User: The target is UPF0102 protein H8F01_13075 from Xanthomonadales.

Target sequence: MRAAGAAFEQRACAELQRAGFALLDRNYTTRYGELDLVMLEAGTVVFVEVRHRRYASHGGAAVSVTASKQARLVAAAELWLAAHPKHARLPCRFDVVSYDGPGDSALMHHWRGAFEAC

Starting binder: SDLEIVENYRPFLQKSLKEAKADFKSKKKSGLFSKKQVRDAKNIVKALKMKLKLNARAYKVVKADQ

Backbone model:
């Protein structure tokens, strides 16, 4: 586990929990990809990708998820849903949480529905 | 296997969608339910249709890896 990645994933989890999200799972790993956080918000299963960039990018779709990454996250999410029947019929979405800047001063941004897959 | 998991999940979603469509139609036809209750039932149908699209995308990824 990457120390910088784990620290930001924990920060994102804590911030989302304070915002009323419930944690369902974390670091769910498949051959296709990893789900950083799986959360529940108002009856919706939310797959959260956590990103950190030391320097803010200019004019960027810096939070955009590539088509290749989307496909891997979709496969991982499907496997998670199939394995968790209590949540399998709930609506779901993919969010991105980004941290821009160094360490403790990084600014959090939450992009709800960062790409359409549900 | 992962392929079997994705394949076996699809009939569950299809059954769930069929049930949700029947529930929505029943509530809309009866006139005994609030606008919110009818809208919620419709939104469940929409969510399950989207989940079937997700399942199809996942199948392509998992199948290609086989």
């Amino acid at each position: 586990m990457r120390a910088a990645g784990a620290a930001f994933e924990q920060r994102a989890c804590a911030e989302l929990q304070r915002a009323g999200f419930a944690l369902l799972d974390r670091n769910y790993t498949t051959r296709y990809g990893e789900l950083d956080l799986v959360m529940l918000e108002a009856g919706t299963v939310v797959f959260v990708e956590v990103r950190h960039r030391r320097y803010a990018s200019h004019g960027g779709a810096a939070v955009s998820v590539t088509a290749s990454k989307q496909a891997r996250l979709v496969a991982a999410a499907e496997l998670w849903l199939a394995a968790h029947p209590k949540h399998a019929r709930l609506p779901c979405r993919f969010d991105v949480v980004s941290y821009d800047g160094p360490g403790d001063s990084a600014l959090m941004h939450h992009w709800r529905g960062a790409f359409e897959a549900c | 296997s992962d392929l079997e998991i994705v394949e076996n999940y699809r009939p569950f979603l299809q059954k769930s969608l069929k049930e949700a469509k029947a529930d929505f139609k029943s509530k809309k036809k009866s006139g005994l339910f609030s606008k919110k209750q009818v809208r919620d039932a419709k939104n469940i149908v929409k969510a399950l249709k989207m989940k079937l699209k997700l399942n199809a995308r996942a199948y392509k990824v998992v199948k290609a890896d086989q």

All structures and all gains or losses in binding here are computed, not measured.

What happens to predicted binding if we go with R57A?

Reply: It is predicted to weaken. Arg57, on the binder's second helix, rests against the target's Val74, which alanine hardly reaches. The long side chain probably supplies useful packing. The starting design remains the incumbent.

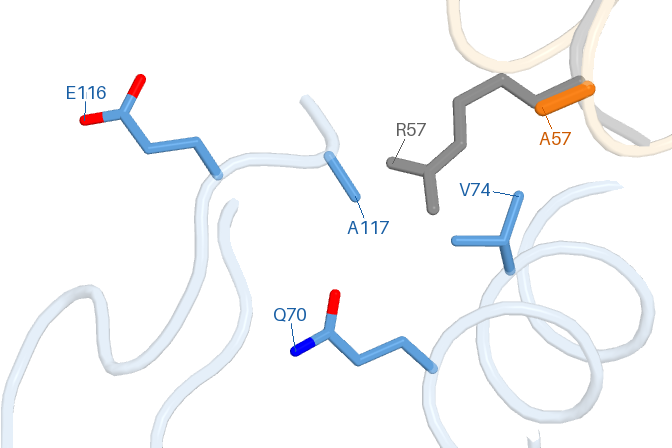
R57A near target Val74 and Glu116, with the old side chain gray, the new one orange and target residues blue. Only one of the repeated predictions is pictured each time, with dashes for its possible hydrogen bonds; some don't hold up in repeat predictions, and the text doesn't count them.

User: Is the Y9K, I44V mutant predicted to bind less well than the incumbent?

Reply: No, better binding is predicted, and both mutations are kept. On the binder's first helix, Tyr9 lies against the target's Glu78, Leu81, Ala82 and Ala88. Lysine gives up most of that surface but forms a salt bridge with Glu78. Position 44, on the second helix, has no lasting contact before or after. The charge pair may help, though neither mutation is tested alone.

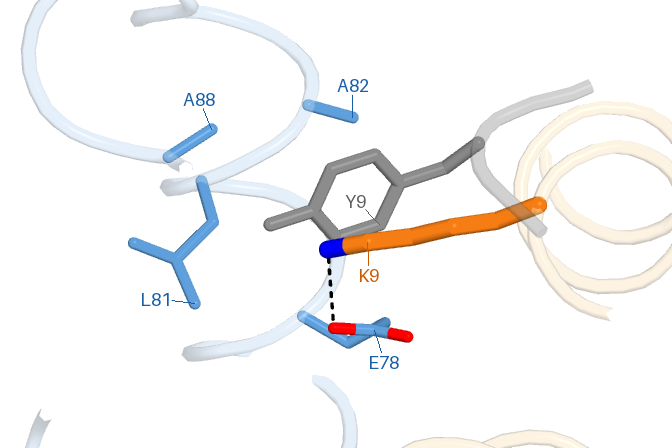
Y9K with target Glu78, Leu81, Ala82 and Ala88.

User: Does K51H reduce predicted binding?

Reply: No, it increases predicted binding and joins the incumbent. Like lysine, this second-helix histidine hydrogen-bonds to the target backbone at Ala88 and Leu90, but it packs against Leu81 instead of Arg89 and Cys118. A compact ring that keeps those bonds while covering a hydrophobic neighbour seems to suit the site.

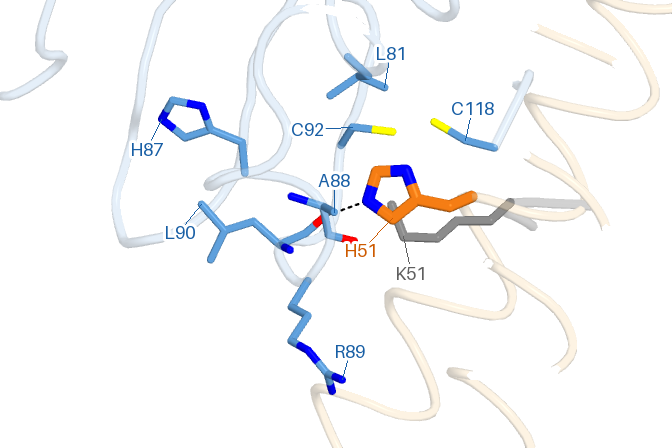
K51H with target Leu81, Ala88, Arg89 and Leu90.

User: Is the S16W, V62I, D65L mutant modelled as a tighter or looser binder than the incumbent?

Reply: Looser, by prediction, so it is dropped. First-helix Trp16 reaches the target's Arg89, which serine only grazes. Near the second helix's end, Ile62 adds contact with target Ala75 and Leu79, while Leu65 keeps Tyr32 but loses aspartate's salt bridge to Arg31. The added packing apparently does not make up for some cost, possibly that lost bridge.

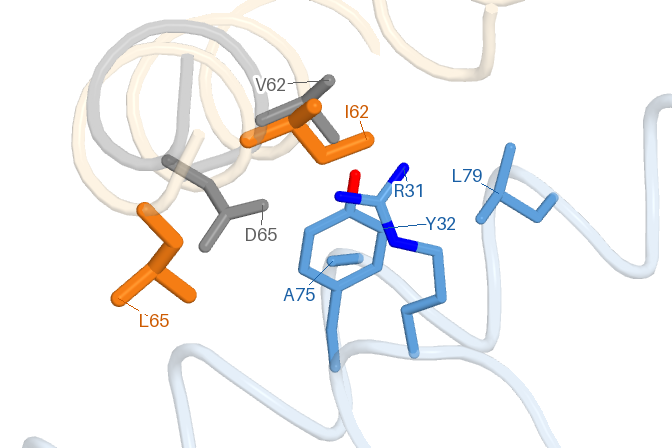
V62I and D65L with target Arg31, Tyr32, Ala75 and Leu79.

User: How would you characterise the impact of I5V, V44W and V61M on the bound state?

Reply: The modelled complex is strongly destabilised, and the incumbent stays. The binder shifts: its Trp44 meets target Pro91 instead of Arg89, and second-helix Met61 leaves Ala71 and Ala75 for Tyr32 and Arg72. First-helix Val5 adds target Glu78 and Ala82 to its Leu79 contact. The two bulkier residues may push the binder out of place.

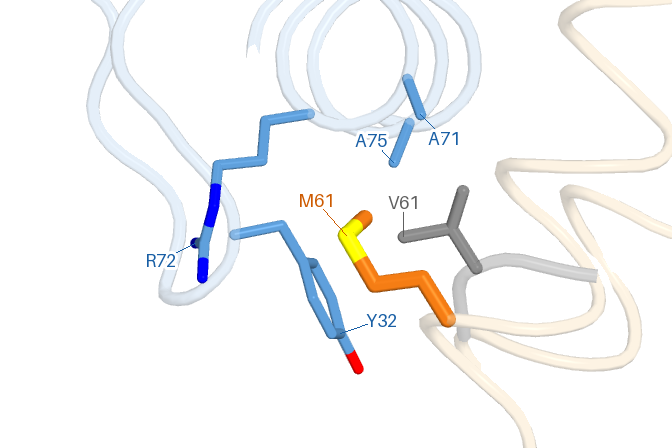
V61M with target Tyr32, Ala71, Arg72 and Ala75.

User: What's the verdict on A47L with A58L?

Reply: Very unfavourable: predicted binding is much weaker, with no reliable placement of the binder, so both are discarded. In the incumbent's second helix, Ala47 sits against target Leu90 and Pro91, and Ala58 against Val74 and Glu78. At least one site probably lacks room for a branched leucine.

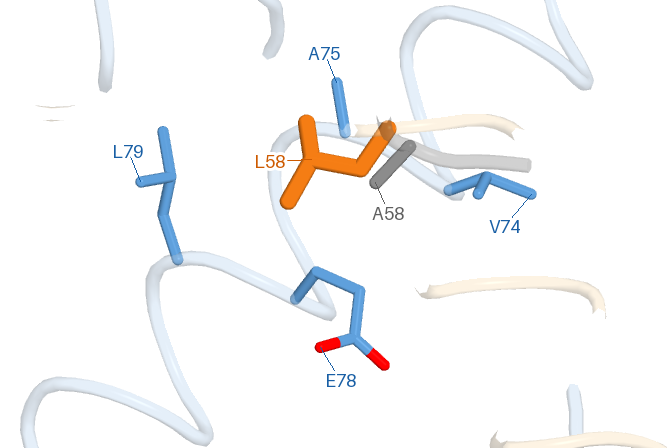
A58L with target Val74, Ala75, Glu78 and Leu79.

User: What happens if we go with E7K, K53G and L54I?

Reply: Predicted binding is roughly unchanged, so none is adopted. First-helix position 7 makes no steady contact either way. On the second helix, Gly53 gives up most of lysine's contact with target Ala117 and Cys118. Ile54 keeps Glu78 and Ala117 but loses others, including Val74 and Phe94. Meanwhile, binder Arg57 gains a hydrogen bond to Ala117's backbone, which may compensate.

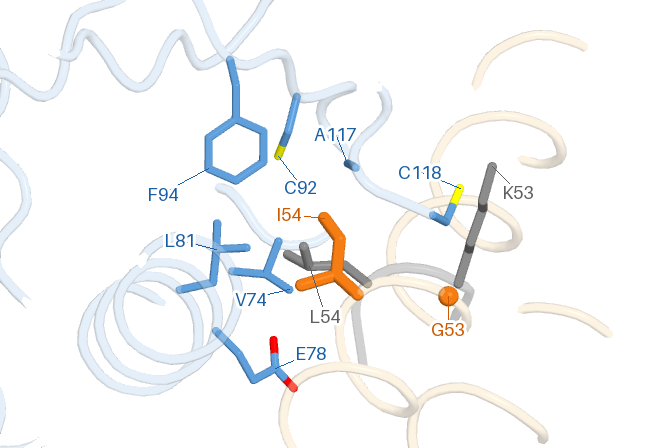
L54I and K53G with target Val74, Glu78, Phe94, Ala117 and Cys118.

User: Is weaker binding predicted with I5V and M50E?

Reply: Yes, much weaker binding is predicted, and the incumbent stands. Binder Val5 still touches target Leu79. On the second helix, however, Met50 packs against target Pro91 and Cys118, whereas glutamate scarcely engages that patch. A charge on this largely nonpolar surface is the likelier problem.

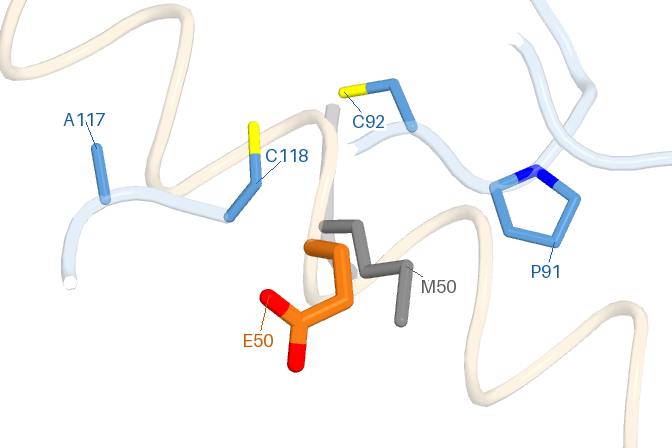
M50E with target Pro91, Cys92, Ala117 and Cys118.

User: Do S16E and L54I reduce computed binding?

Reply: No, they raise predicted affinity, and both are carried forward. Binder Glu16 forms a salt bridge with target Arg89, which serine hardly touches. Ile54 again has a narrower footprint than leucine, and binder Arg57 again bonds to the target's Ala117 backbone. Since L54I also appears in a neutral mutant, the new bridge is the more plausible source of the gain.

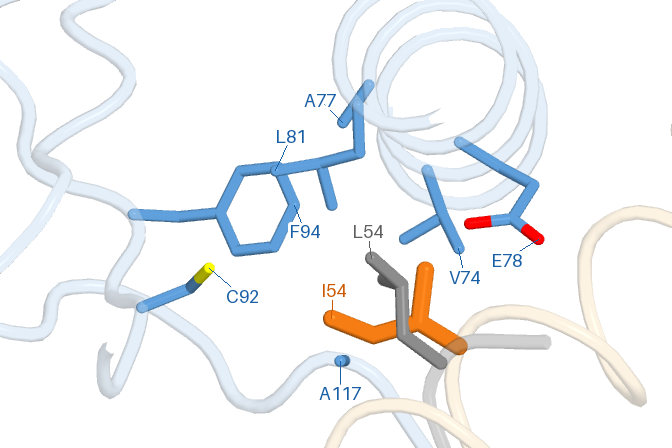
L54I with target Val74, Glu78, Phe94 and Ala117.

User: Is the L13F, N55M mutant expected to be tighter or looser?

Reply: Far looser in the prediction, which finds no dependable binding arrangement, so it is set aside. The incumbent's second-helix Asn55 hydrogen-bonds to target Glu78, a role methionine cannot fill. First-helix Leu13 only brushes Glu78, and phenylalanine there might disturb the binder's own packing. Either could be responsible.

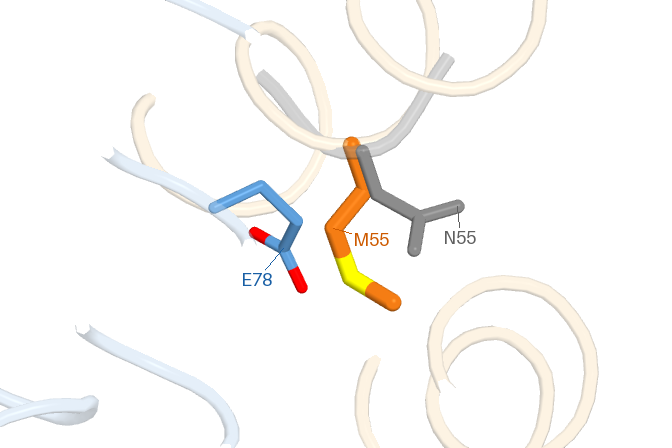
N55M with target Glu78.

User: How do M50E and H51I affect the bound state?

Reply: It is predicted to be greatly destabilised, and neither is kept. Binder Ile51 touches target Arg89 but loses histidine's packing on Leu81 and Ala88 and its bonds to the backbone, which a hydrocarbon side chain cannot make. Glu50 again makes little contact, loosening methionine's hold on target Cys92. Both changes plausibly hurt.

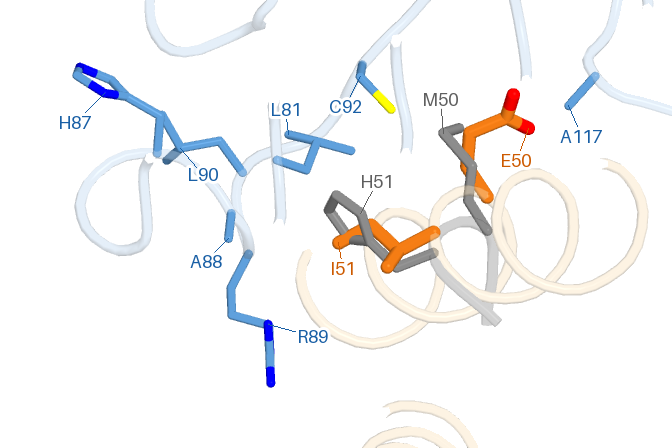
H51I and M50E with target Leu81, Ala88, Leu90 and Cys92.

User: What's the verdict on K9H, A47M and V62Y?

Reply: Neutral: expected binding is about the same, and the incumbent stays. Binder His9 replaces the salt bridge to target Glu78 with a hydrogen bond and adds Leu81. Met47 covers target Leu90 as well as Pro91, so position 47 can accept a larger, flexible residue. Tyr62 reaches target Leu79 and bonds to Ala75's backbone, but binder Asp2 loses Tyr32. Gains and losses may cancel.

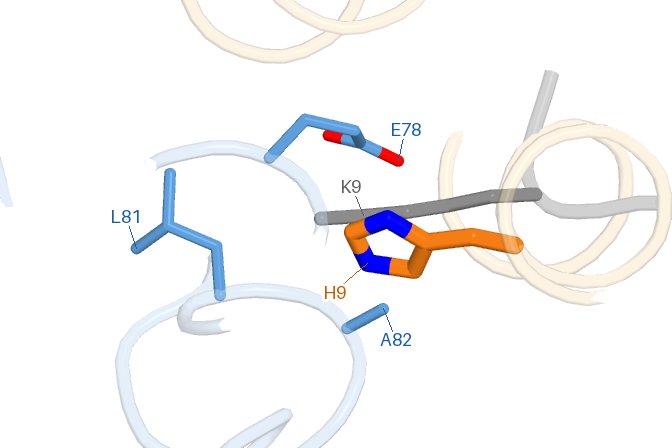
K9H with target Glu78, Leu81 and Ala82.

User: What happens if we go with L48V, H51R and V62A?

Reply: Predicted binding gets much weaker, so they are dropped. Binder Arg51 loses the backbone bonds to target Ala88 and Leu90 and pairs with Glu78, while binder Lys9 loses its own bridge to that glutamate. Second-helix Val48 stays marginal near target Arg89, and Ala62 retains Tyr32. Position 51 is the main suspect, as a salt bridge seems a poor substitute for its backbone bonds.

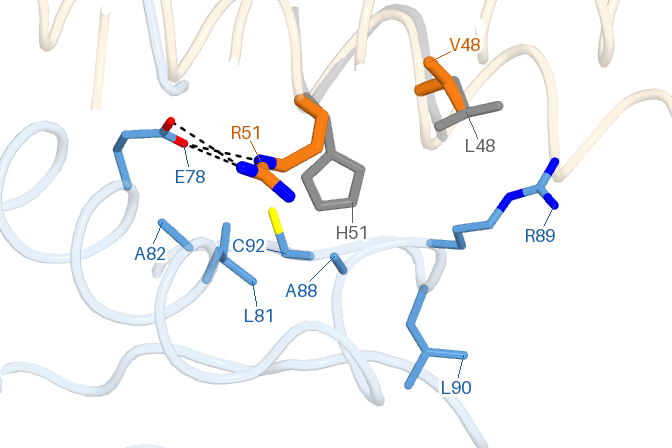
H51R and L48V with target Glu78, Ala88, Arg89 and Leu90.

User: Is the E16L, D65S mutant expected to bind less well?

Reply: Yes, far weaker binding is expected, and the incumbent holds. Binder Leu16 cannot form the salt bridge to target Arg89. Ser65 loses the one to Arg31, along with most of the Tyr32 contact. Leaving both arginines without these acidic partners probably explains the drop.

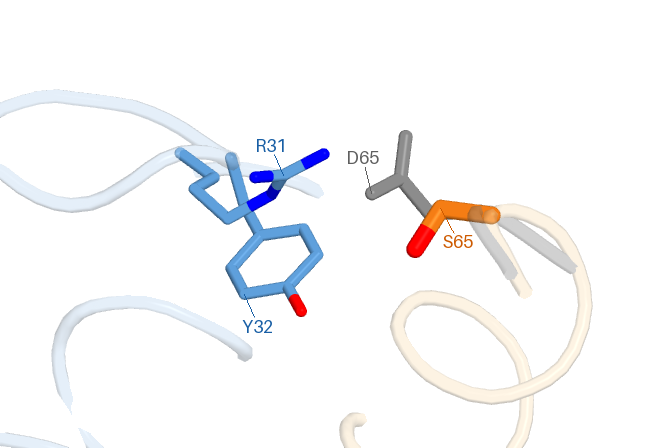
D65S with target Arg31 and Tyr32.

User: Do E16S, V44I and I54V reduce modelled binding?

Reply: Yes, sharply in the prediction, so none is retained. Binder positions 16 and 44 both lose hold of target Arg89. The shorter Val54 swaps target Ala117 for Val74, and binder Arg57 loses its bond to Ala117's backbone. This again suggests that Glu16 matters, though the other mutations may contribute.

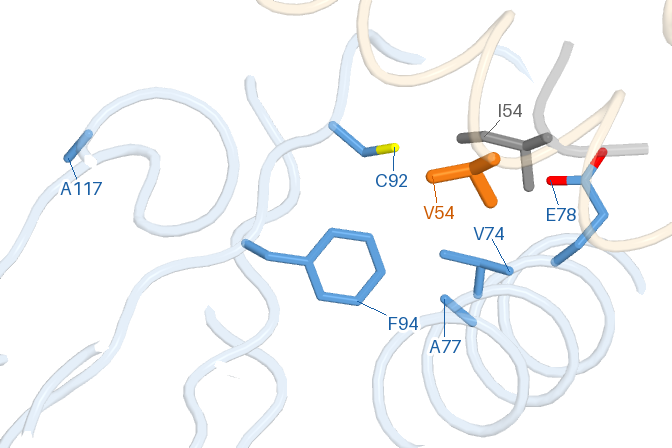
I54V with target Val74, Glu78 and Ala117.

User: Is the E4K, K9Y, K53G mutant predicted to be tighter or looser?

Reply: Tighter, as modelled, and it becomes the incumbent. The restored Tyr9 gives up the salt bridge but spreads over target Glu78, Leu81, Ala82 and Pro85, while binder Phe12 also gains Pro85. First-helix position 4 has no steady contact, and Gly53 barely reaches target Cys118. Aromatic packing may be the benefit, but lysine replaces tyrosine in an earlier improvement, so any preference could depend on the surrounding mutations.

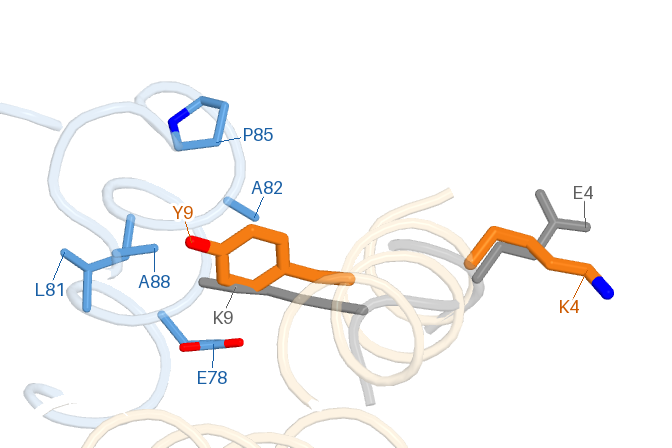
K9Y and E4K with target Glu78, Leu81, Ala82 and Pro85.

User: How would you characterise the impact of E19N and M50I?

Reply: The predicted bound state is essentially unaltered, so the incumbent remains. First-helix position 19 only skims target Arg89 either way. Binder Ile50 keeps target Cys118 but loses Pro91 and Cys92. Given the glutamate mutants, hydrophobic character may matter more here than exact shape.

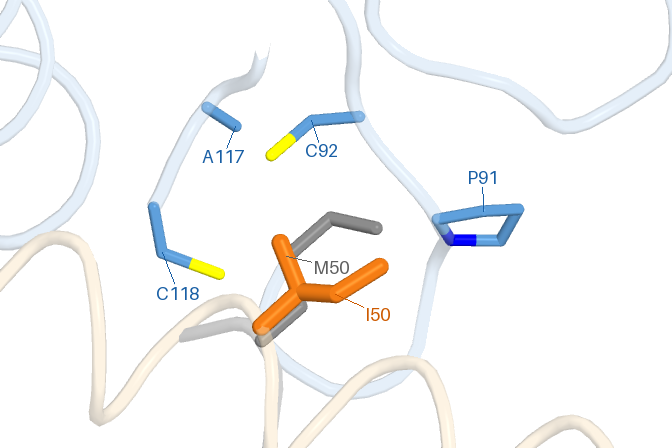
M50I with target Pro91, Cys92 and Cys118.

User: What's the verdict on D65Y?

Reply: Neutral, with comparable predicted binding, so Asp65 stays. Tyrosine loses the salt bridge but packs against target Arg31 and Tyr32 and hydrogen-bonds to Arg72. The charge therefore looks replaceable when other interactions make up for it.

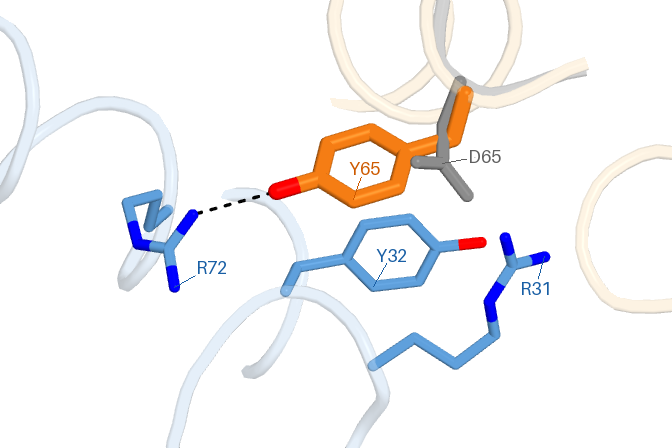
D65Y with target Arg31, Tyr32 and Arg72.

User: What happens if we go with V44G?

Reply: Little changes in predicted binding, and Val44 stays. Glycine nearly loses contact with target Arg89, but binder Ala47 picks it up, and Tyr9 gains a hydrogen bond to the target's Leu81 backbone. Valine's own contact seems dispensable.

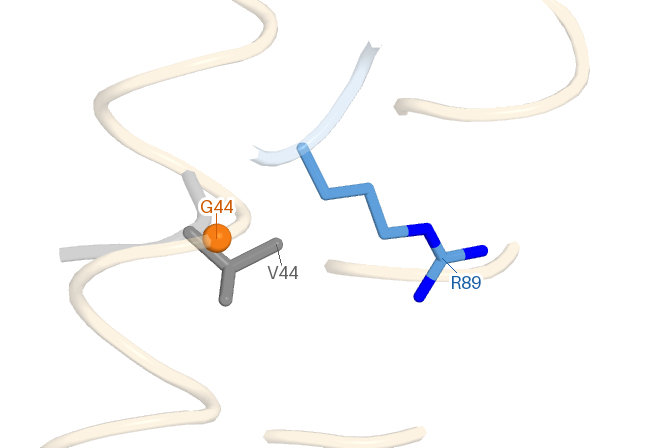
V44G with target Arg89.

User: Which design is best overall, and what does this target want?

Reply: The best carries E4K, S16E, I44V, K51H, K53G and L54I, with position 9 back to tyrosine. It is predicted to bind far better than the starting design, with a confidently modelled interface.

Final binder: SDLKIVENYRPFLQKELKEAKADFKSKKKSGLFSKKQVRDAKNVVKALKMHLGINARAYKVVKADQ

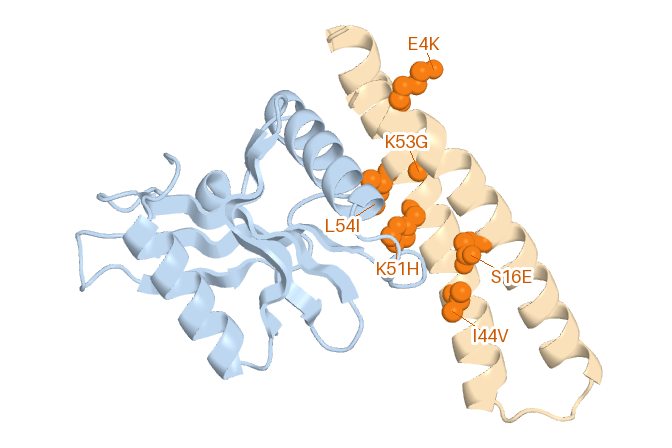
The whole final complex, with the target pale blue, the binder pale orange and side chains that differ from the start as orange spheres.

The predictions favour histidine at binder position 51, bonding to the target's Ala88 and Leu90 backbone while covering Leu81, and a long arginine at 57, by Val74. Both are supported by single mutations.

From combined mutations, they favour an acid at binder position 16 for target Arg89, asparagine at 55 for Glu78, a hydrophobic residue at 50, and isoleucine or leucine at 54. Position 9 accepts tyrosine, lysine or histidine against target Glu78, depending on context. Position 65 suits aspartate or tyrosine beside target Arg31 and Tyr32.

The predictions argue against glutamate at 50, isoleucine or arginine at 51, and leucine or serine at 65. Extra bulk at 58 and 61 also looks risky, though each is tested only alongside other mutations. Additional contact alone does not reliably improve predicted binding.